A methionine on a helix of (d)CMP kinase lies at the heart of the site addressed here, forming a nonpolar patch with an isoleucine and a leucine amid glutamates and arginines. A 68-residue minibinder meets this surface with two helices and the loop between them. All structures and binding effects come from computation, not from experiment.

Target sequence: MRLVTISGLPGSGTSTLCRALEAETKWVYLNTGQVFRELAAEAGLSLQVYGRQAEADAAIDRQLDARMVQLACQAEQGCVLEGRLMGWMAQRRQLVALKVWLHADIEIRTQRVSAREDQTREQAMAAILEREESERLRYATHHDIDLADMSIYDLVLDSDQTNANRLCNQVLMALGQG

Starting binder: MSDFEEKALAFDFLMRFGSGPDLEPAVRAILRVIARNARDSGDPEVYREYLRLRARIRREYAEYLRRQ

The predicted pose of the binder on its target:
């Protein structure tokens, strides 16, 4: 299997897992945030302005998905796609992919975001709650996706107590078996 | 774990370990999120669950403040 999608809420450790997978497989690693920034630049817009447009216009999210698929198809050896909706995108496009969700409890995600952003725990928790609820509404409204529905994922992994290397090995085992 | 269960745990975490001027904004963020969820659901049972959680949070946070 030559495609893996890695999804999770902010602070769940998805980027660390994707970097570990990239190092072990030498596959192309594509992050939706990075591609979104590229699309903003191509449009000649700041990331803030482009992000506000994406909140109002589902076509921008579809453009992001199409670009991600295009880049993944060019990756002959394989591709790691990191993004909140990438598992759903792969499911709906009927791509042959291993779809992974990386879970972490809100208190762990809060601690990780607090440390990374140099915020108090209280600030980080409030920011996470507002961001996740805004995204939940957008995904339901524009994509008819319930982000809490785990039924599409081949693996649901827990990063609370497990380091990235062990999580990476679990994903590699699933890729080799499938 | 339901959305309301996760938010109750978030509130419990704040009451056990939270402090300082950012605490009240964080409690208010929880209240806003559960209210929006209840309104968006359109389900009377979800709305009743929201009201119960809201009442619990308001009561326990008021008690927390009295102990300060």
């Amino acid at each position: 299997m030559r495609l893996v999608t890695i999804s999770g809420l902010p602070g769940s450790g998805t980027s660390t897992l994707c970097r570990a997978l990239e190092a072990e497989t030498k596959w192309v690693y594509l992050n939706t945030g990075q591609v979104f920034r590229e699309l903003a630049a191509e449009a000649g817009l700041s990331l803030q302005v482009y992000g506000r447009q994406a909140e109002a216009d589902a076509a921008i999210d579809r453009q992001l998905d199409a670009r991600m698929v295009q880049l993944a198809c060019q990756a002959e050896q394989g591709c790691v796609l990191e993004g909140r909706l990438m598992g759903w995108m792969a499911q709906r496009r009927q791509l042959v992919a291993l779809k992974v969700w990386l879970h972490a409890d809100i208190e762990i995600r809060t601690q990780r975001v607090s440390a990374r952003e140099d915020q108090t725990r209280e600030q980080a928790m409030a920011a996470i709650l507002e961001r996740e609820e805004s995204e939940r509404l957008r995904y339901a409204t524009h994509h008819d996706i319930d982000l809490a529905d785990m039924s599409i994922y081949d693996l649901v992994l827990d990063s609370d107590q497990t380091n990235a290397n062990r999580l990476c090995n679990q994903v590699l085992m699933a890729l080799g078996q499938g | 774990m339901s959305d309301f269960e996760e938010k109750a745990l978030a509130f419990d975490f704040l009451m056990r370990f939270g402090s300082g001027p950012d605490l009240e904004p964080a409690v208010r963020a929880i209240l806003r999120v559960i209210a929006r969820n209840a309104r968006d659901s359109g389900d009377p049972e979800v709305y009743r669950e929201y009201l119960r959680l809201r009442a619990r949070i308001r009561r326990e946070y008021a008690e927390y403040l009295r102990r300060q």

Residues numbered above 100 belong to the target, and lower numbers to the binder. At the start, binder A10, F13 and L14 gather around that methionine, M125. Each mutant is built on the best design so far and compared with it.

## Mutant 1: N37Y

After N37Y, the predicted affinity is much lower. N37, on the second helix, only grazes target E133 and R136. The tyrosine mutant cannot be placed reliably on the target, so no contacts explain the loss, and the starting design stays.

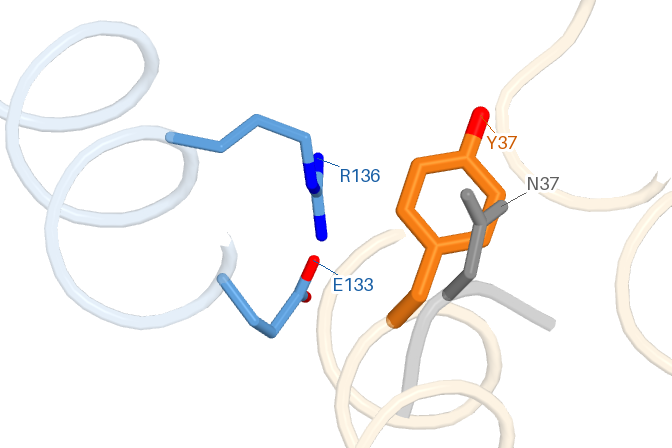
N37Y beside target E133 and R136, with the old side chain in gray, the new one in orange and target residues in blue. Each close-up shows one of several predicted models, with close polar atoms joined by dashes; some don't hold up in repeat predictions, and the text doesn't count them.

## Mutant 2: E6D

E6D has a computed affinity similar to that of the starting design. On the first helix, either acid rests against target I106, forms a salt bridge with R109 and lies near the like charge of E132. The shorter side chain appears to do the same job, and E6 is retained.

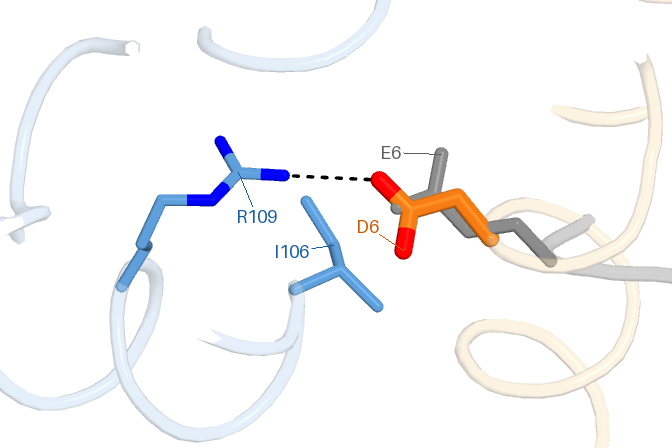
E6D with target I106 and R109.

## Mutant 3: F13Y

Predicted binding improves with F13Y. This first-helix ring keeps its contacts with target E107, R121 and M125 and now reaches T110, while binder F17 settles against R121. A hydroxyl-bearing ring plausibly suits the border between methionine and polar residues. This becomes the best design so far.

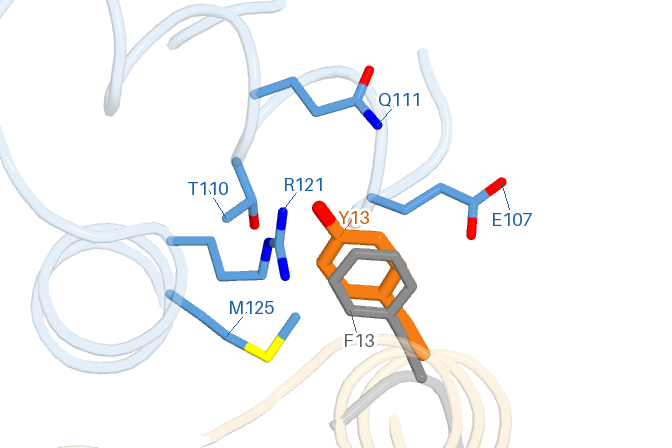
F13Y among target E107, T110, Q111, R121 and M125.

## Mutant 4: S19P

Under S19P, the interface is expected to become much weaker. The backbone of loop residue S19 hydrogen-bonds to target E122, and the mutant has no dependable bound model. Proline lacks an amide hydrogen and restricts the backbone, either of which could disrupt that bond. S19 stays.

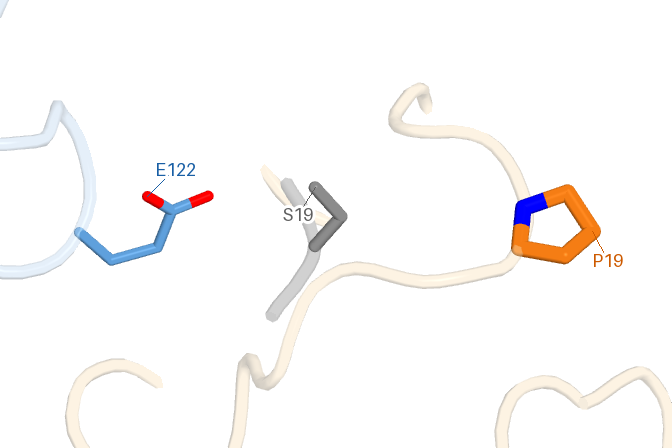
S19P laid onto the earlier design's pose, near target E122.

## Mutant 5: N37W

The computed effect of N37W is strongly unfavorable. Asparagine's glancing contact with target E133 and R136 gives way to an uncertain binding mode. Tryptophan may be hard to accommodate in this design, and the change is dropped.

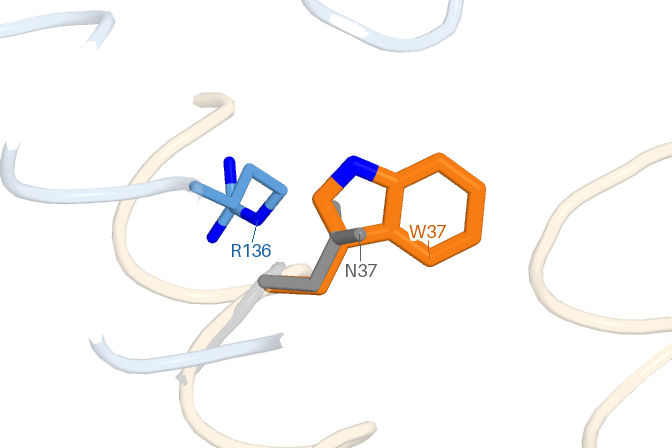
N37W next to target R136.

## Mutant 6: D22Y

When modeled, D22Y appears to impair binding severely. D22, early in the second helix, hydrogen-bonds to target T120 and lies against E122 and Q123. No convincing complex emerges with tyrosine, suggesting that a large ring cannot replace this short polar contact. D22 is kept.

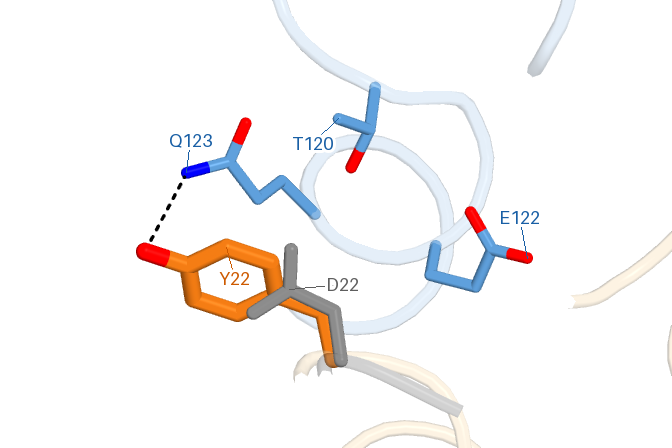
D22Y with target T120, E122 and Q123.

## Mutant 7: L14F

After L14F, the predicted affinity falls sharply. L14 on the first helix nestles against target E122 and M125, whereas the mutant's placement is unresolved. Phenylalanine is also hydrophobic, so its size or shape is the likelier problem. Leucine remains.

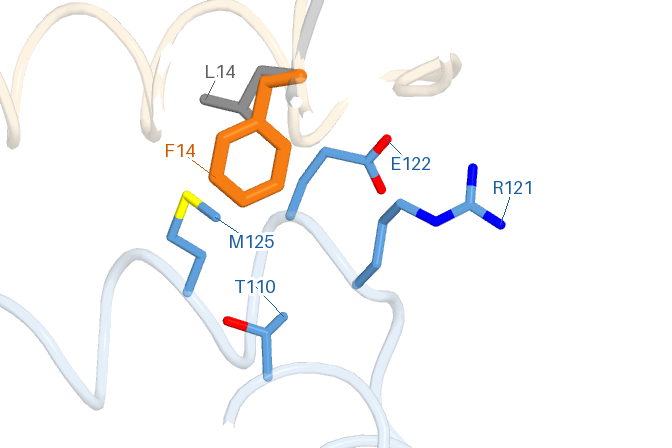
L14F overlaid on the earlier design's pose, with target T110, R121, E122 and M125.

## Mutant 8: S19T

S19T roughly matches the best design so far in computed affinity. Threonine preserves the backbone hydrogen bond to target E122, consistent with a contact that relies more on the main chain than on the side chain. The change is not carried forward.

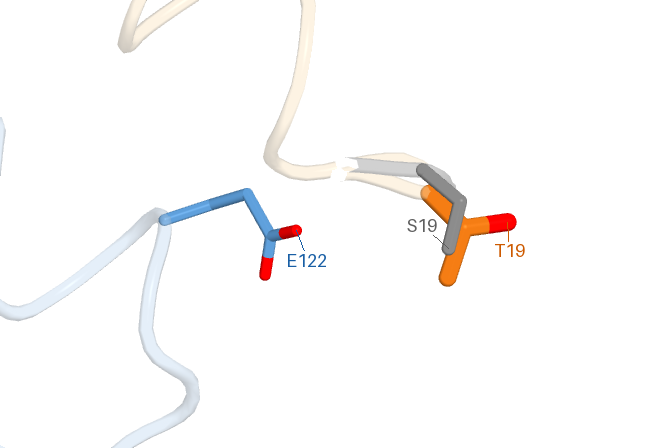
S19T beside target E122.

## Mutant 9: F17Y

Predicted binding holds with F17Y. At the end of the first helix, both rings lean on target R121, and both residues hydrogen-bond to it through the backbone. The added hydroxyl finds no new partner, and F17 stays.

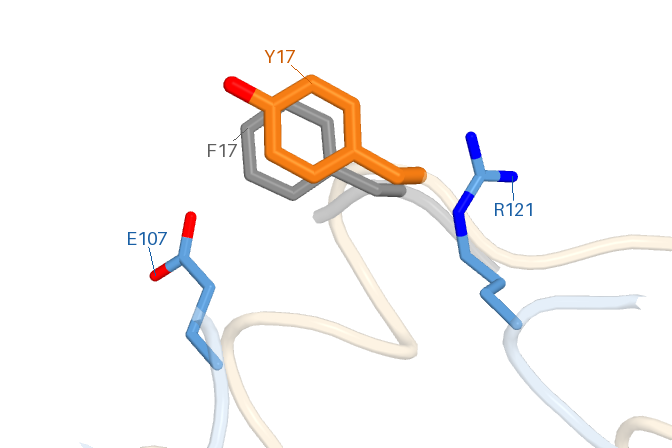
F17Y with target E107 and R121.

## Mutant 10: V33A

With V33A, the interface is expected to weaken. V33 on the second helix sits against target L129 and E133. Alanine probably leaves that space underfilled, although its complex is too uncertain to show this. Valine is retained.

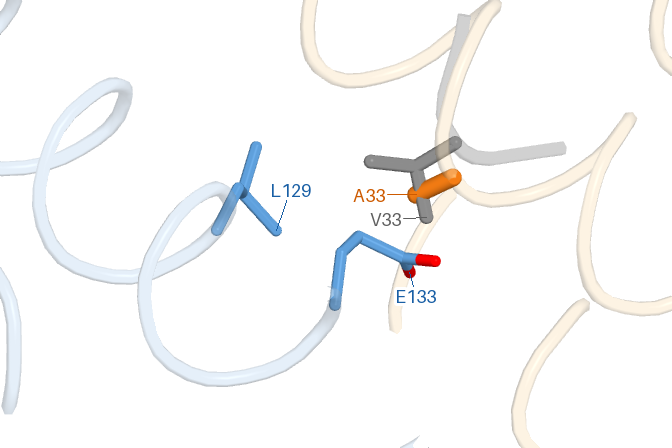
V33A facing target L129 and E133.

## Mutant 11: Y13H

Y13H has an unfavorable computed effect on binding. Tyrosine touches target E107, T110, R121 and M125, but histidine keeps only E107. Binder F17 also loses its packing against R121, and L23 against E122. New contacts, from I30 to target L129 and from R36 and D40 to target L137, apparently do not compensate. The smaller, more polar ring seems unable to span this patch, so Y13 stays.

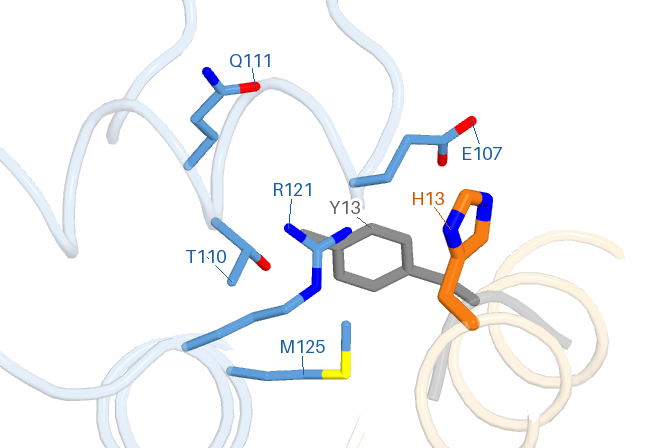
Y13H among target E107, T110, Q111, R121 and M125.

## Mutant 12: L23Y

In the model, L23Y appears to impair binding greatly. L23 on the second helix rests on target E122, and the mutant finds no well-defined position. Crowding by the larger ring is one possible cause. The change is discarded.

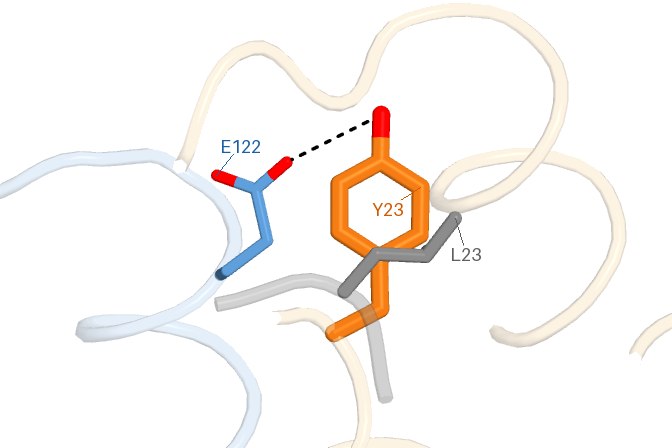
L23Y near target E122.

## Mutant 13: V33K

After V33K, the predicted affinity is far lower. Valine's fit against target L129 and E133 is replaced by no trustworthy arrangement, despite the acids nearby. Taken with V33A, this suggests a need for compact nonpolar bulk, and V33 remains.

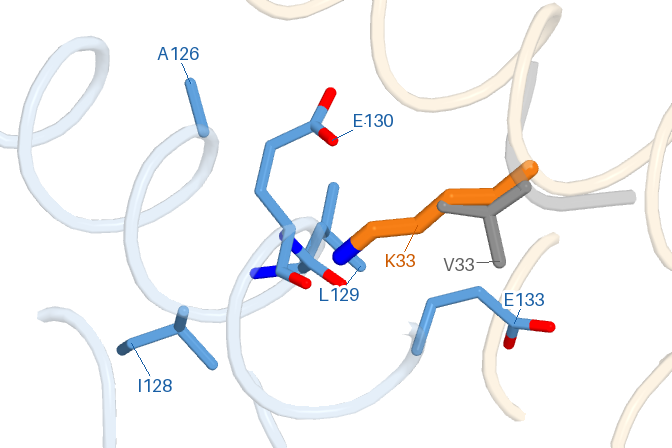
V33K laid onto the earlier design's pose, with target A126, I128, L129, E130 and E133.

## Mutant 14: S19G/N37Y

S19G/N37Y has a higher computed affinity than the best design so far. G19 keeps the backbone bond to target E122, Y37 lies against R136 where asparagine only brushed it, and Y13 gains a hydrogen bond to R121.

N37Y alone fares very poorly in the starting design. A more flexible loop might let the ring settle, but S19G is never tested alone and F13Y is now present too, so the credit cannot be assigned. Both changes are carried forward.

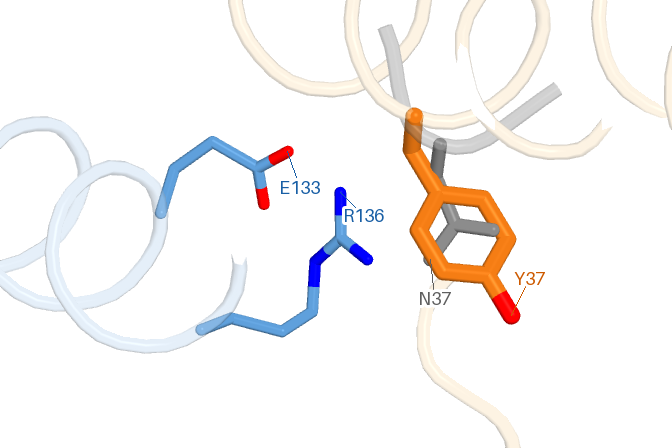
The N37Y change with target E133 and R136.

## Mutant 15: L9R

Modeled binding improves with L9R. L9 on the first helix has no lasting contact with the target, whereas arginine forms salt bridges with D105 and E107 and lies along the latter. Its length and positive charge appear well matched to this acidic pair. R9 joins the best design so far.

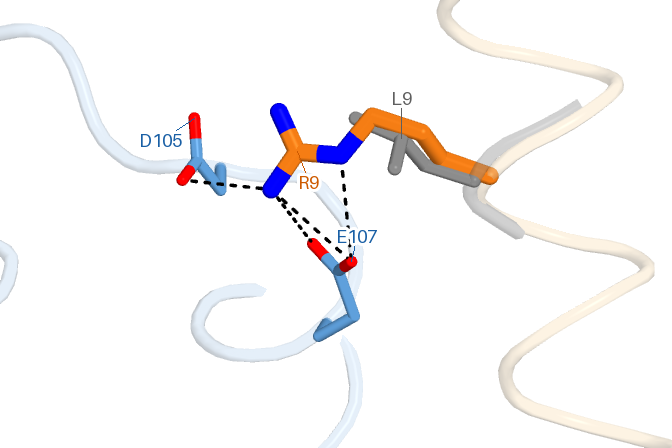
L9R with target D105 and E107.

## Mutant 16: R9H/G18E

Under R9H/G18E, the interface is expected to become far weaker. Beforehand, R9 pairs with target D105 and E107 and loop residue G18 skims R121 and E122; afterward, the binder cannot be positioned with confidence. Histidine is mostly neutral, and glutamate could strain the loop or repel E122, so either change may be responsible. Neither is kept.

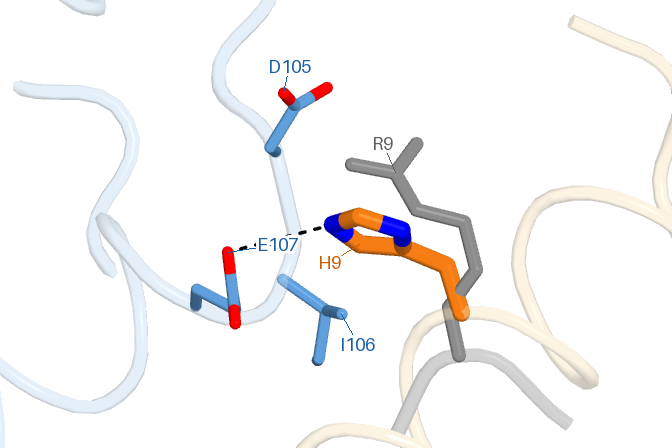
The R9H change with target D105, I106 and E107.

## Mutant 17: D3Y

The predicted effect of D3Y is favorable. Near the start of the first helix, D3 forms a salt bridge with target R136 in the preceding design, while tyrosine makes only slight contact with E133. These contacts do not explain the gain. The change is carried forward.

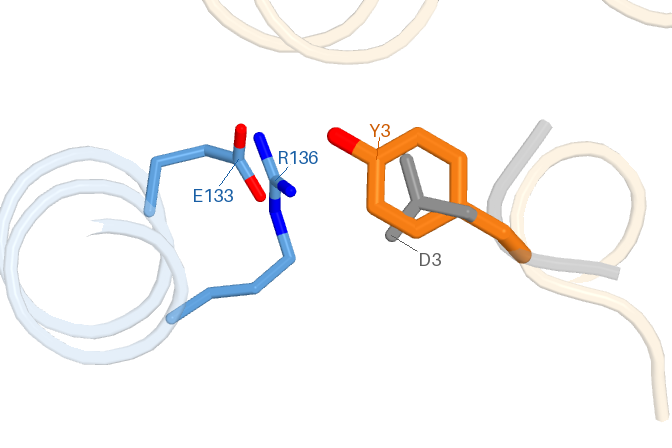
D3Y near target E133 and R136.

## Mutant 18: R9H/A10Y

As modeled, R9H/A10Y appears to impair binding severely. H9 trades the salt bridges to target D105 and E107 for a hydrogen bond to D105 and contact with I106. Y10 keeps alanine's contacts with I106 and M125, reaches L129 and E132, and hydrogen-bonds to R109 and E132. Binder K7 also gains a salt bridge to E132.

However, packing is lost between E6 and target I106, L14 and E122, and A29 and A126. The ring may wedge the partners apart, but its effect cannot be separated from the loss of arginine. Both changes are dropped.

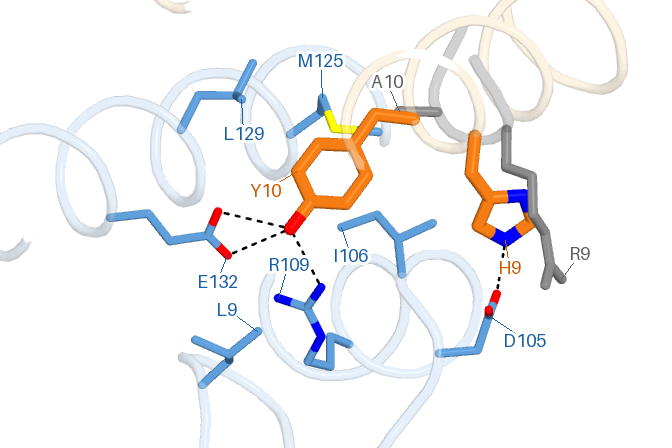
R9H/A10Y with target residues including D105, I106, R109, M125, L129 and E132.

## The best design and what the target favors

The best design overall is mutant 17, which carries D3Y/L9R/F13Y/S19G/N37Y. It is predicted to bind far better than the start, and its interface is modeled with confidence.

Final binder: MSYFEEKARAFDYLMRFGGGPDLEPAVRAILRVIARYARDSGDPEVYREYLRLRARIRREYAEYLRRQ

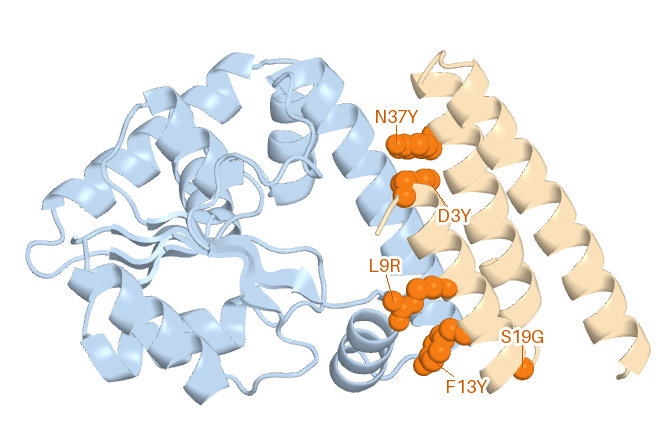
The whole final complex, with the target in pale blue, the binder in pale orange and side chains that differ from the start as orange spheres.

The predictions favor a closely fitted core, with binder A10, Y13 and L14 around target M125, and I30 and V33 against L129. Position 13 does best with tyrosine, ahead of phenylalanine and histidine. Position 14 prefers leucine to phenylalanine, and position 33 prefers valine to a smaller or charged residue.

Around this core, they favor arginine at 9 for target D105 and E107, and aspartate at 22 for T120. Either acid serves at 6 against R109, and phenylalanine or tyrosine at 17 against R121. Position 19 should preserve its backbone bond to E122. Tyrosine at 37 is supported only alongside G19 and Y13, while tyrosine at 3 is favored without a clear structural reason.

The predictions argue against proline at 19, aromatic bulk at 14, 22 or 23, tryptophan at 37, and histidine at 9 combined with either E18 or Y10. On this surface, added contacts do not by themselves ensure better predicted binding, and preserving the existing fit appears to matter more.